# Side-chain replacements in a minibinder for a DUF1801 protein

The target is a DUF1801 domain-containing protein from the Parcubacteria group, or possibly one domain of it.

Target sequence: MRYISEEDLTLFERVKRTVERMREPDLGLDEEGRKIILSCHMLARAAAKVFPVRVRDGYFAVNYQHSWVETPGGHLVDLYPVAVVGGPIMFEGSMASPQCRIYRRLSARKLSAGRFGKNSFRRSVRRITRALKDAQLGMDAHQFAASP

Its site spans a helix bearing Glu6, Leu9 and Phe12, a hydrophobic stretch around Phe60, Ile89 and Phe91, and a helix bearing Pro98 and Ile102. The 64-residue binder meets it with two helices and a terminal loop.

Starting binder: QTFREPFREFERPFFRVLYSLQKLLIKLGEGDREVAQELIKEAFEEFERAVQKLIERYGVSEFQ

This is the structural model for those sequences.
């Protein structure tokens, strides 16, 4: 059994708190004039710009297209679970595990063509990245003020 | 009527269990975290079986 290290767990806790404290930015309209809703694909990419995690794309369960991130220790962090009950959640990563049969990774090229290259998508990732960085600064300032 | 609506009814209890196990994972000392990880693995195994039952009842085409 591959265990989760203290380093990865500490990273996860910071990721979870940052995502939960983030003010959801206004993402504007897409190229068809529709309101952009924050998605797991955007959040995974934004988180990878802020934290030392890697973007993973694929499917959740049967065929729900999904994106998550992977820690340096190879563990799975779902930042925006399909159910969205309690925010980011972490699982041990193992290629033989049932987690990898439910979170099935696919080639980024197959999922990213056209969709992730659109200007509105890239802008959304940038705005979410900024919101995550702002949340980190608030957490750091709060910590130095010795508040709970 | 989409697959997502019935699937959400199976997802909700699954994630409730996972969030509870994650709280244990965070609170437990290093030596006890292996128990929480094993229970998480078992929860995924049960969820995988539930997904197979959904496929059998509704067919693969309902999930495209």
């Amino acid at each position: 059994m591959r265990y989760i290290s203290e380093e990865d767990l500490t990273l996860f806790e910071r990721v979870k708190r940052t995502v939960e404290r983030m003010r959801e930015p206004d993402l504007g309209l897409d190229e068809e004039g529709r309101k952009i809703i924050l998605s797991c694909h955007m959040l995974a990419r934004a988180a990878a710009k802020v934290f030392p995690v890697r973007v993973r794309d694929g499917y959740f369960a049967v065929n729900y297209q999904h994106s998550w991130v992977e820690t340096p220790g190879g563990h799975l962090v779902d930042l925006y679970p399909v159910a969205v009950v309690g925010g980011p959640i972490m699982f041990e990563g193992s290629m033989a595990s049932p987690q990898c049969r439910i979170y099935r990774r696919l080639s980024a090229r197959k999922l990213s063509a056209g969709r992730f290259g659109k200007n509105s998508f890239r802008r959304s990732v940038r705005r979410i990245t900024r919101a995550l960085k702002d949340a980190q600064l608030g957490m750091d300032a709060h910590q130095f003020a010795a508040s709970p | 009527q989409t697959f997502r609506e019935p699937f959400r009814e199976f997802e909700r209890p699954f994630f409730r269990v996972l969030y509870s196990l994650q709280k244990l994972l965070i609170k437990l000392g290093e030596g006890d975290r292996e128990v929480a990880q094993e229970l998480i693995k078992e929860a995924f195994e049960e969820f995988e079986r539930a997904v197979q039952k959904l496929i059998e009842r509704y067919g693969v085409s309902e999930f495209q």

All structures and binding effects here are computed, and none is measured. Each design is compared with the parent, the best design so far. Replacements are always in the binder.

## Design 1: Leu18 to Thr, Glu30 to Met, Glu38 to Phe

This variant's engagement with the target likely fades sharply, and no reliable pose emerges. In the parent, Leu18 rests on target Phe91, Glu30 lies near the like-charged target Glu6, and Glu38 touches target Met1. Smaller, polar threonine may cover the aromatic ring poorly, but the three effects cannot be separated.

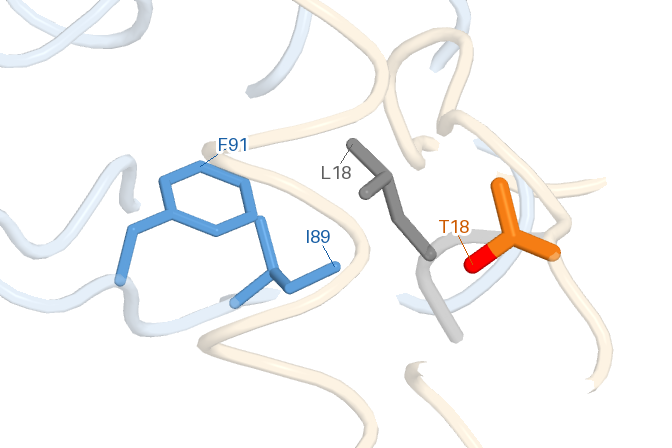
Leu18 to Thr, overlaid on the parent's pose near target Ile89 and Phe91, with the old side chain gray, the new orange and the target blue. Only one of the repeated predictions is pictured each time, with dashes for its possible hydrogen bonds; the description keeps to bonds found in a majority of the models.

## Design 2: Ile40 to Leu, Phe44 to Tyr

Introducing these replacements greatly lowers predicted affinity and leaves the binder's placement uncertain. Ile40 only grazes the target, whereas Phe44 nestles among target Phe91, Pro98, Gln99, Ile102 and Tyr103. Tyrosine adds a hydroxyl that may be costly to bury there.

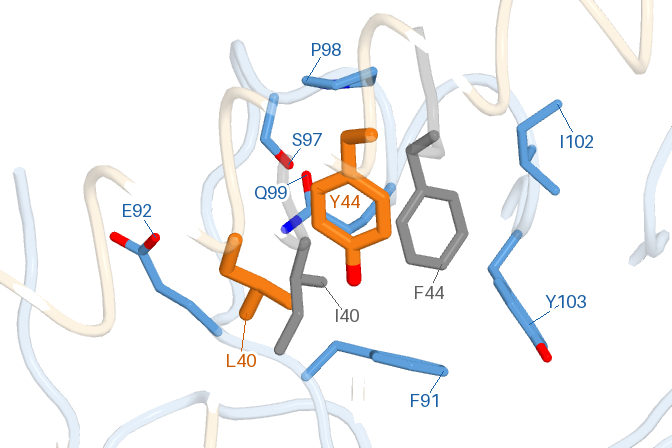
Ile40 to Leu and Phe44 to Tyr, overlaid on the parent's pose near target Phe91, Pro98 and Ile102.

## Design 3: Phe44 to Tyr, Glu48 to Trp

The computed verdict is strongly detrimental, with no dependable pose. Besides the added hydroxyl at position 44, bulky, neutral tryptophan removes the charge with which Glu48 forms a salt bridge to target Arg101. Either could be responsible.

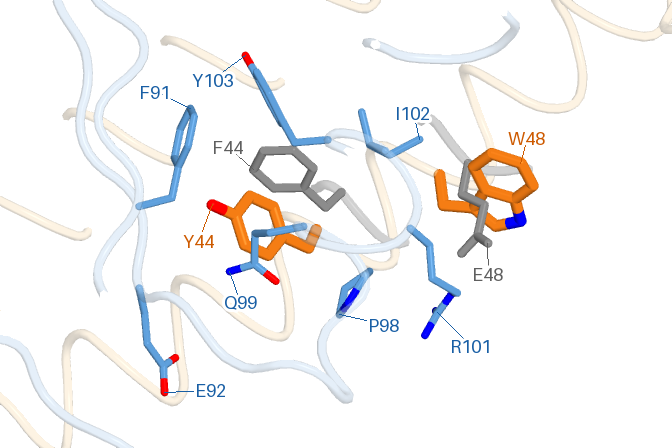
Phe44 to Tyr and Glu48 to Trp, overlaid on the parent's pose near target Phe91, Arg101 and Ile102.

## Design 4: Glu11 to Gln, Arg33 to Asn

Against the parent, this pair likely loses heavily on binding, and its position is unresolved. Glu11 lies against target Phe60, while Arg33 pairs with target Glu6 and leans on Leu9. Short, neutral asparagine cannot supply that salt bridge, a plausible cause.

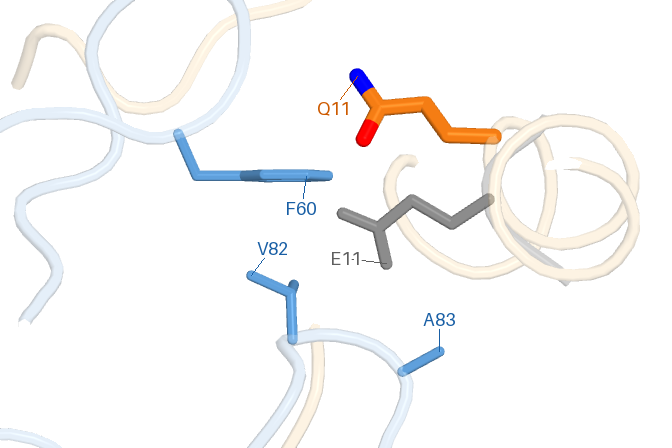
Glu11 to Gln, overlaid on the parent's pose near target Phe60 and Ala83.

## Design 5: Gln22 to Asn, Phe63 to Lys

Engagement likely weakens greatly, and the complex cannot be placed with confidence. Gln22 contacts target Phe12 and Ile89 and hydrogen-bonds to the Met90 backbone. Phe63, in the binder's loop, touches target Val62 and bonds to Asn63 through its backbone. One replacement shortens an amide and the other trades a ring for a charge, but the cause is unclear.

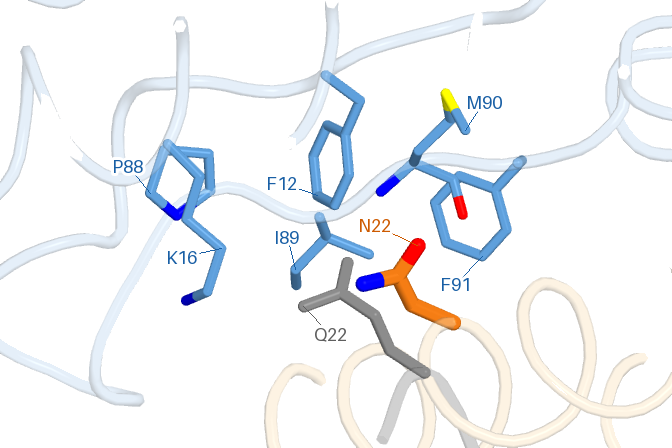
Gln22 to Asn near target Phe12, Ile89 and Met90.

## Design 6: Glu11 to Thr, Arg33 to Asn, Phe63 to Gln

These replacements cut predicted affinity steeply and yield no trustworthy pose. They alter the side chains facing target Phe60, Glu6 and Val62, respectively. Sharing Asn33 with design 4 adds suspicion, without proof, that the salt bridge matters.

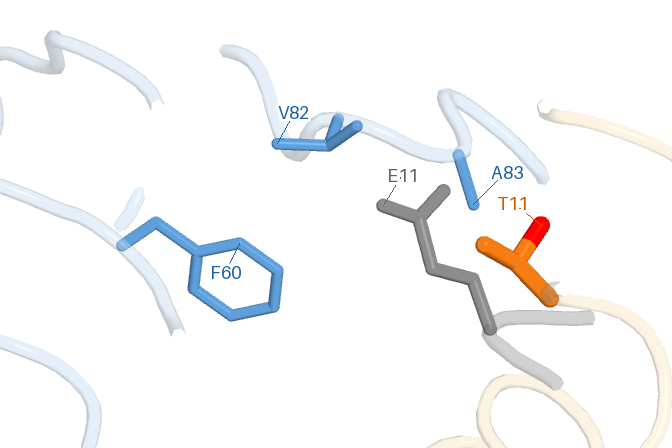
Glu11 to Thr, overlaid on the parent's pose near target Phe60 and Ala83.

## Design 7: Phe44 to Tyr, Phe63 to Ser

The prediction is highly unfavorable, without a settled pose. Serine removes the ring that meets target Val62, while tyrosine again brings a polar group into the largely hydrophobic pocket beside target Phe91.

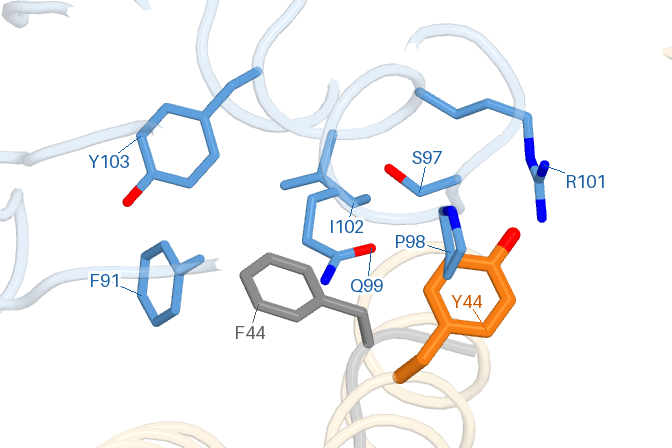
Phe44 to Tyr, overlaid on the parent's pose near target Phe91 and Tyr103.

## Design 8: Ile26 to Leu, Ala36 to Ile

This pair likely wins on binding by a wide margin and becomes the parent. Ile26 only brushes target Leu9, Phe12 and Glu13, but Leu26 settles against Phe12 and Glu13. Leucine branches farther from the backbone and suits helices better, which may improve the fit. Position 36 makes no steady target contact before or after, though it could help indirectly. Binder Tyr19 loses contact with target Val85.

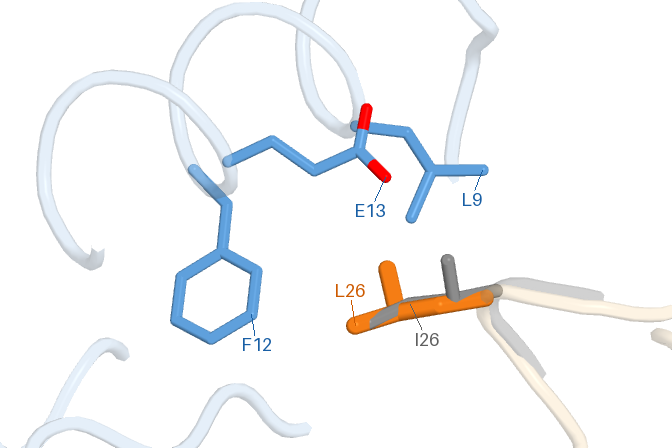
Ile26 to Leu near target Leu9, Phe12 and Glu13.

## Design 9: Gln22 to Asn, Glu62 to Arg

Engagement likely intensifies, and both replacements carry forward. Asn22 keeps the glutamine's contacts and hydrogen bond and also presses against target Met90. Where Glu62 had no steady contact, Arg62 touches target Val62 and bonds to the Ala61 and Arg101 backbones. These additions may outweigh its proximity to the like-charged target Arg104. Binder Phe63 shifts from target Val62 to Arg104.

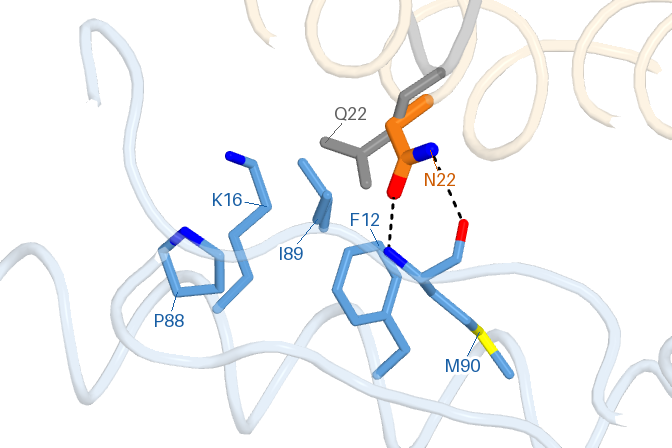
Gln22 to Asn near target Phe12, Ile89 and Met90.

## Design 10: Phe44 to Tyr, Gln64 to Arg

Introducing this pair sharply lowers predicted affinity, leaving no credible pose. In the parent, Gln64 makes a backbone hydrogen bond to target Tyr59. Tyr44 has now fared badly with four different partners, suggesting that its pocket rejects the hydroxyl, although it is never tested alone.

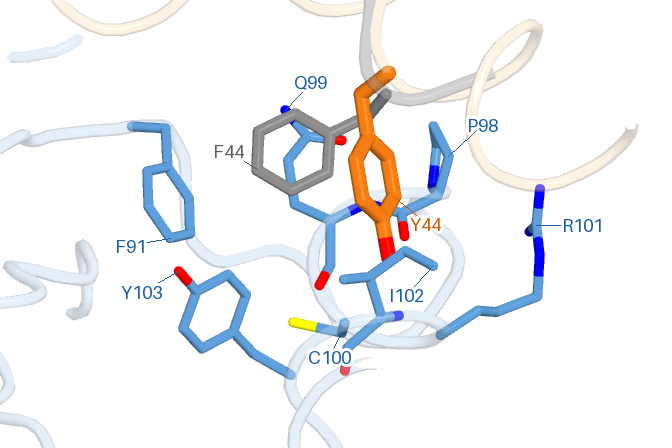
Phe44 to Tyr, overlaid on the parent's pose near target Phe91, Pro98 and Ile102.

## Design 11: Phe15 to Tyr, Glu38 to Ser

The computed effect is inconsequential, so the parent stays. Tyr15 retains the ring's contacts with target Phe60, Pro81 and Ile89 and adds Val84 and Val85, while Ser38 nearly lets go of target Met1. This site seems to accommodate a hydroxyl, though gains and losses may cancel.

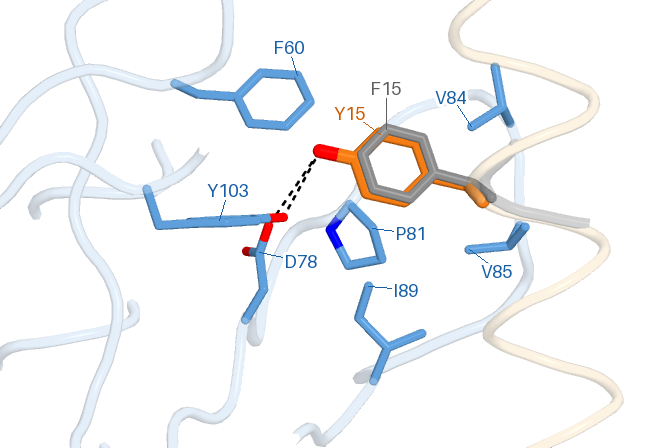
Phe15 to Tyr near target Phe60, Pro81, Val84 and Ile89.

## Design 12: Leu18 to Met, Gln64 to Asn

This pair likely ties on binding and is not retained. Flexible, hydrophobic Met18 keeps leucine's contact with target Ile89 and also reaches Phe91. Asn64 loses the backbone bond to target Tyr59, while binder Ser61 and Phe63 gain backbone bonds to target Asn63, perhaps in compensation.

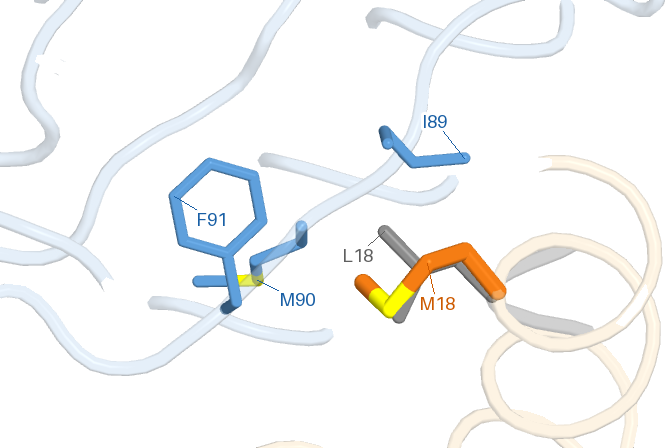
Leu18 to Met near target Ile89 and Phe91.

## Design 13: Glu34 to Met, Lys41 to Leu

Engagement likely falls away steeply, with no reliable placement. In the parent, Glu34 lies on target Tyr3 and Lys41 on target Pro98. Both give way to nonpolar side chains, but the contacts do not explain so large a loss.

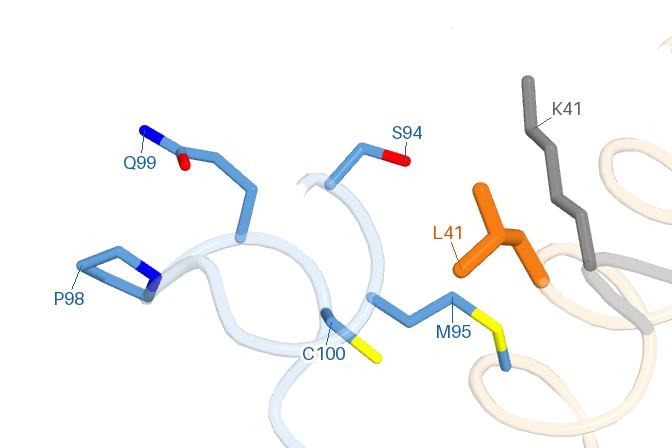
Lys41 to Leu near target Pro98 and Gln99.

## Design 14: Pro6 to Glu, Phe63 to Lys, Gln64 to Asn

These replacements raise predicted affinity and define a new parent. Lys63 keeps the ring's contact with target Tyr59, trades packing on Arg104 for a backbone hydrogen bond, and both touches and bonds to target Asn63. Asn64 gives up its bond to target Tyr59. Position 6 stays off the target, but removing proline may steady the first helix.

No single replacement can take the credit. Asn22 and Lys63, unfavorable together in design 5, now coexist, so their effects appear to depend on the surrounding sequence.

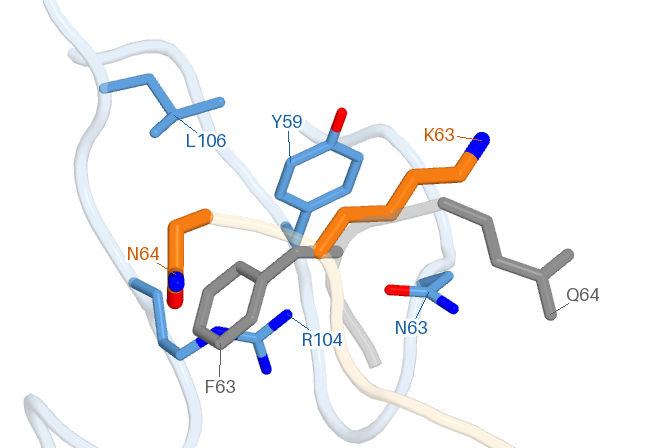
Phe63 to Lys and Gln64 to Asn near target Tyr59, Asn63 and Arg104.

## Design 15: Leu18 to Ile, Arg33 to Lys, Gln52 to Met

The predicted verdict is neutral, and the parent stands. Ile18 still meets target Ile89, and position 52 remains off the interface. Lys33 preserves the salt bridge to target Glu6 and the contact with Leu9, suggesting that either long, positive side chain serves.

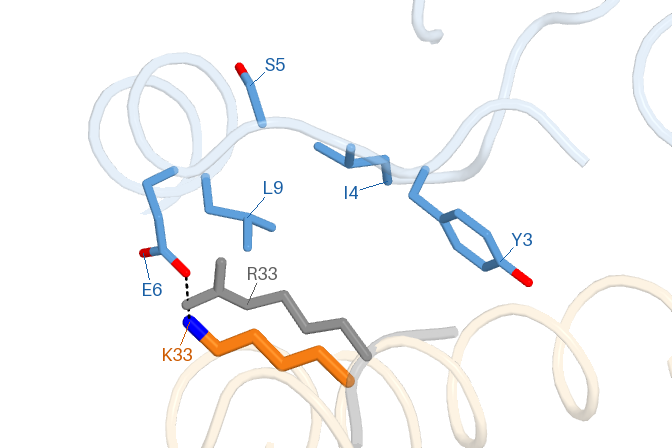
Arg33 to Lys near target Glu6 and Leu9.

## Design 16: Lys41 to His, Glu42 to Asp, Ser61 to Glu

Against the parent, this trio likely draws on binding and is set aside. His41 keeps the contact with target Pro98 and adds Met1, while position 42 has no steady target contact. Glu61 retains the bond to target Asn63, which uses the backbone and so may depend little on the side chain.

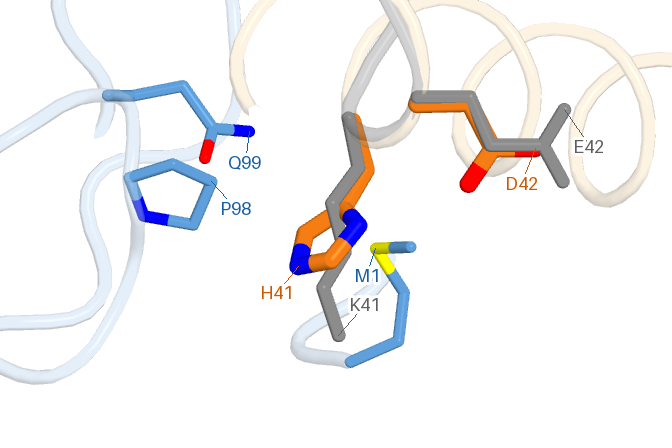
Lys41 to His and Glu42 to Asp near target Met1 and Pro98.

## Design 17: Phe15 to Asn, Glu38 to Ser

Engagement likely fades, so the parent remains. Asn15 still touches target Ala83 and Val84 but loses Phe60, Pro81 and Ile89, and Ser38 scarcely reaches target Met1. Because Ser38 is tolerated alongside Tyr15 in design 11, on an earlier parent, the missing ring is the likelier cause.

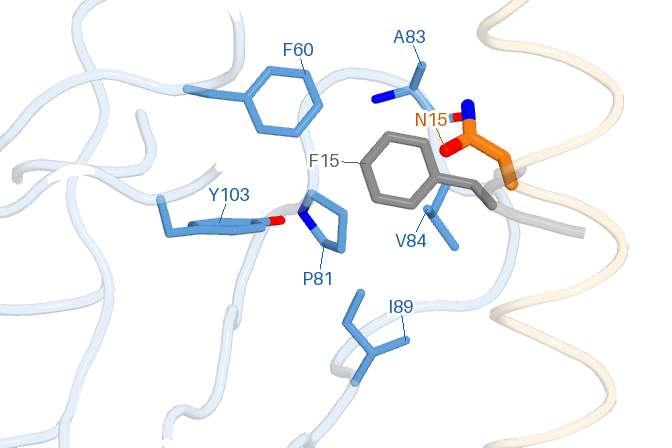
Phe15 to Asn near target Phe60, Pro81 and Ile89.

## What the predictions favor

Design 14 is the best overall, with a confidently modelled interface and far better predicted binding than the start. It carries Glu6, Asn22, Leu26, Ile36, Arg62, Lys63 and Asn64.

Final binder: QTFREEFREFERPFFRVLYSLNKLLLKLGEGDREVIQELIKEAFEEFERAVQKLIERYGVSRKN

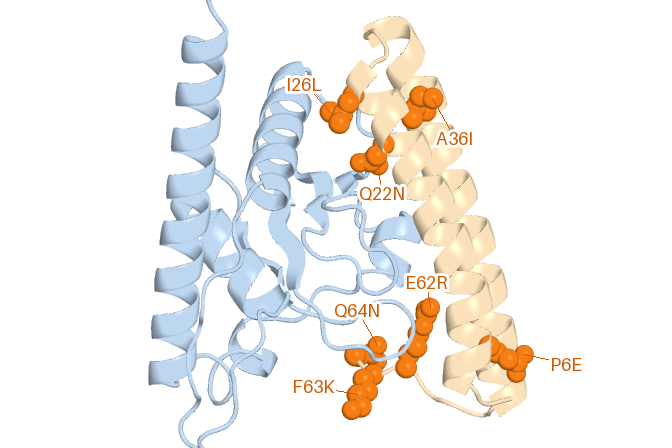
The final complex, with the target pale blue, the binder pale orange and side chains that differ from the start as orange spheres.

The predictions favor a hydrophobic center: binder Phe44 between target Phe91 and Ile102, an aromatic ring at position 15 against target Phe60 and Pro81, and leucine, isoleucine or methionine at 18 against target Ile89. Leu26 extends this packing to target Phe12, beside an amide at 22 that bonds to the target's Met90 backbone.

Around this center, the favored designs place arginine or lysine at 33 opposite target Glu6, and glutamate at 48 opposite target Arg101. Binder Arg62 and Lys63 secure the terminal loop through hydrogen bonds involving the backbone.

The predictions argue against tyrosine at 44, asparagine at 15 or 33, and making positions 34 and 41 nonpolar together. Because every design combines replacements, these single-position preferences remain inferences.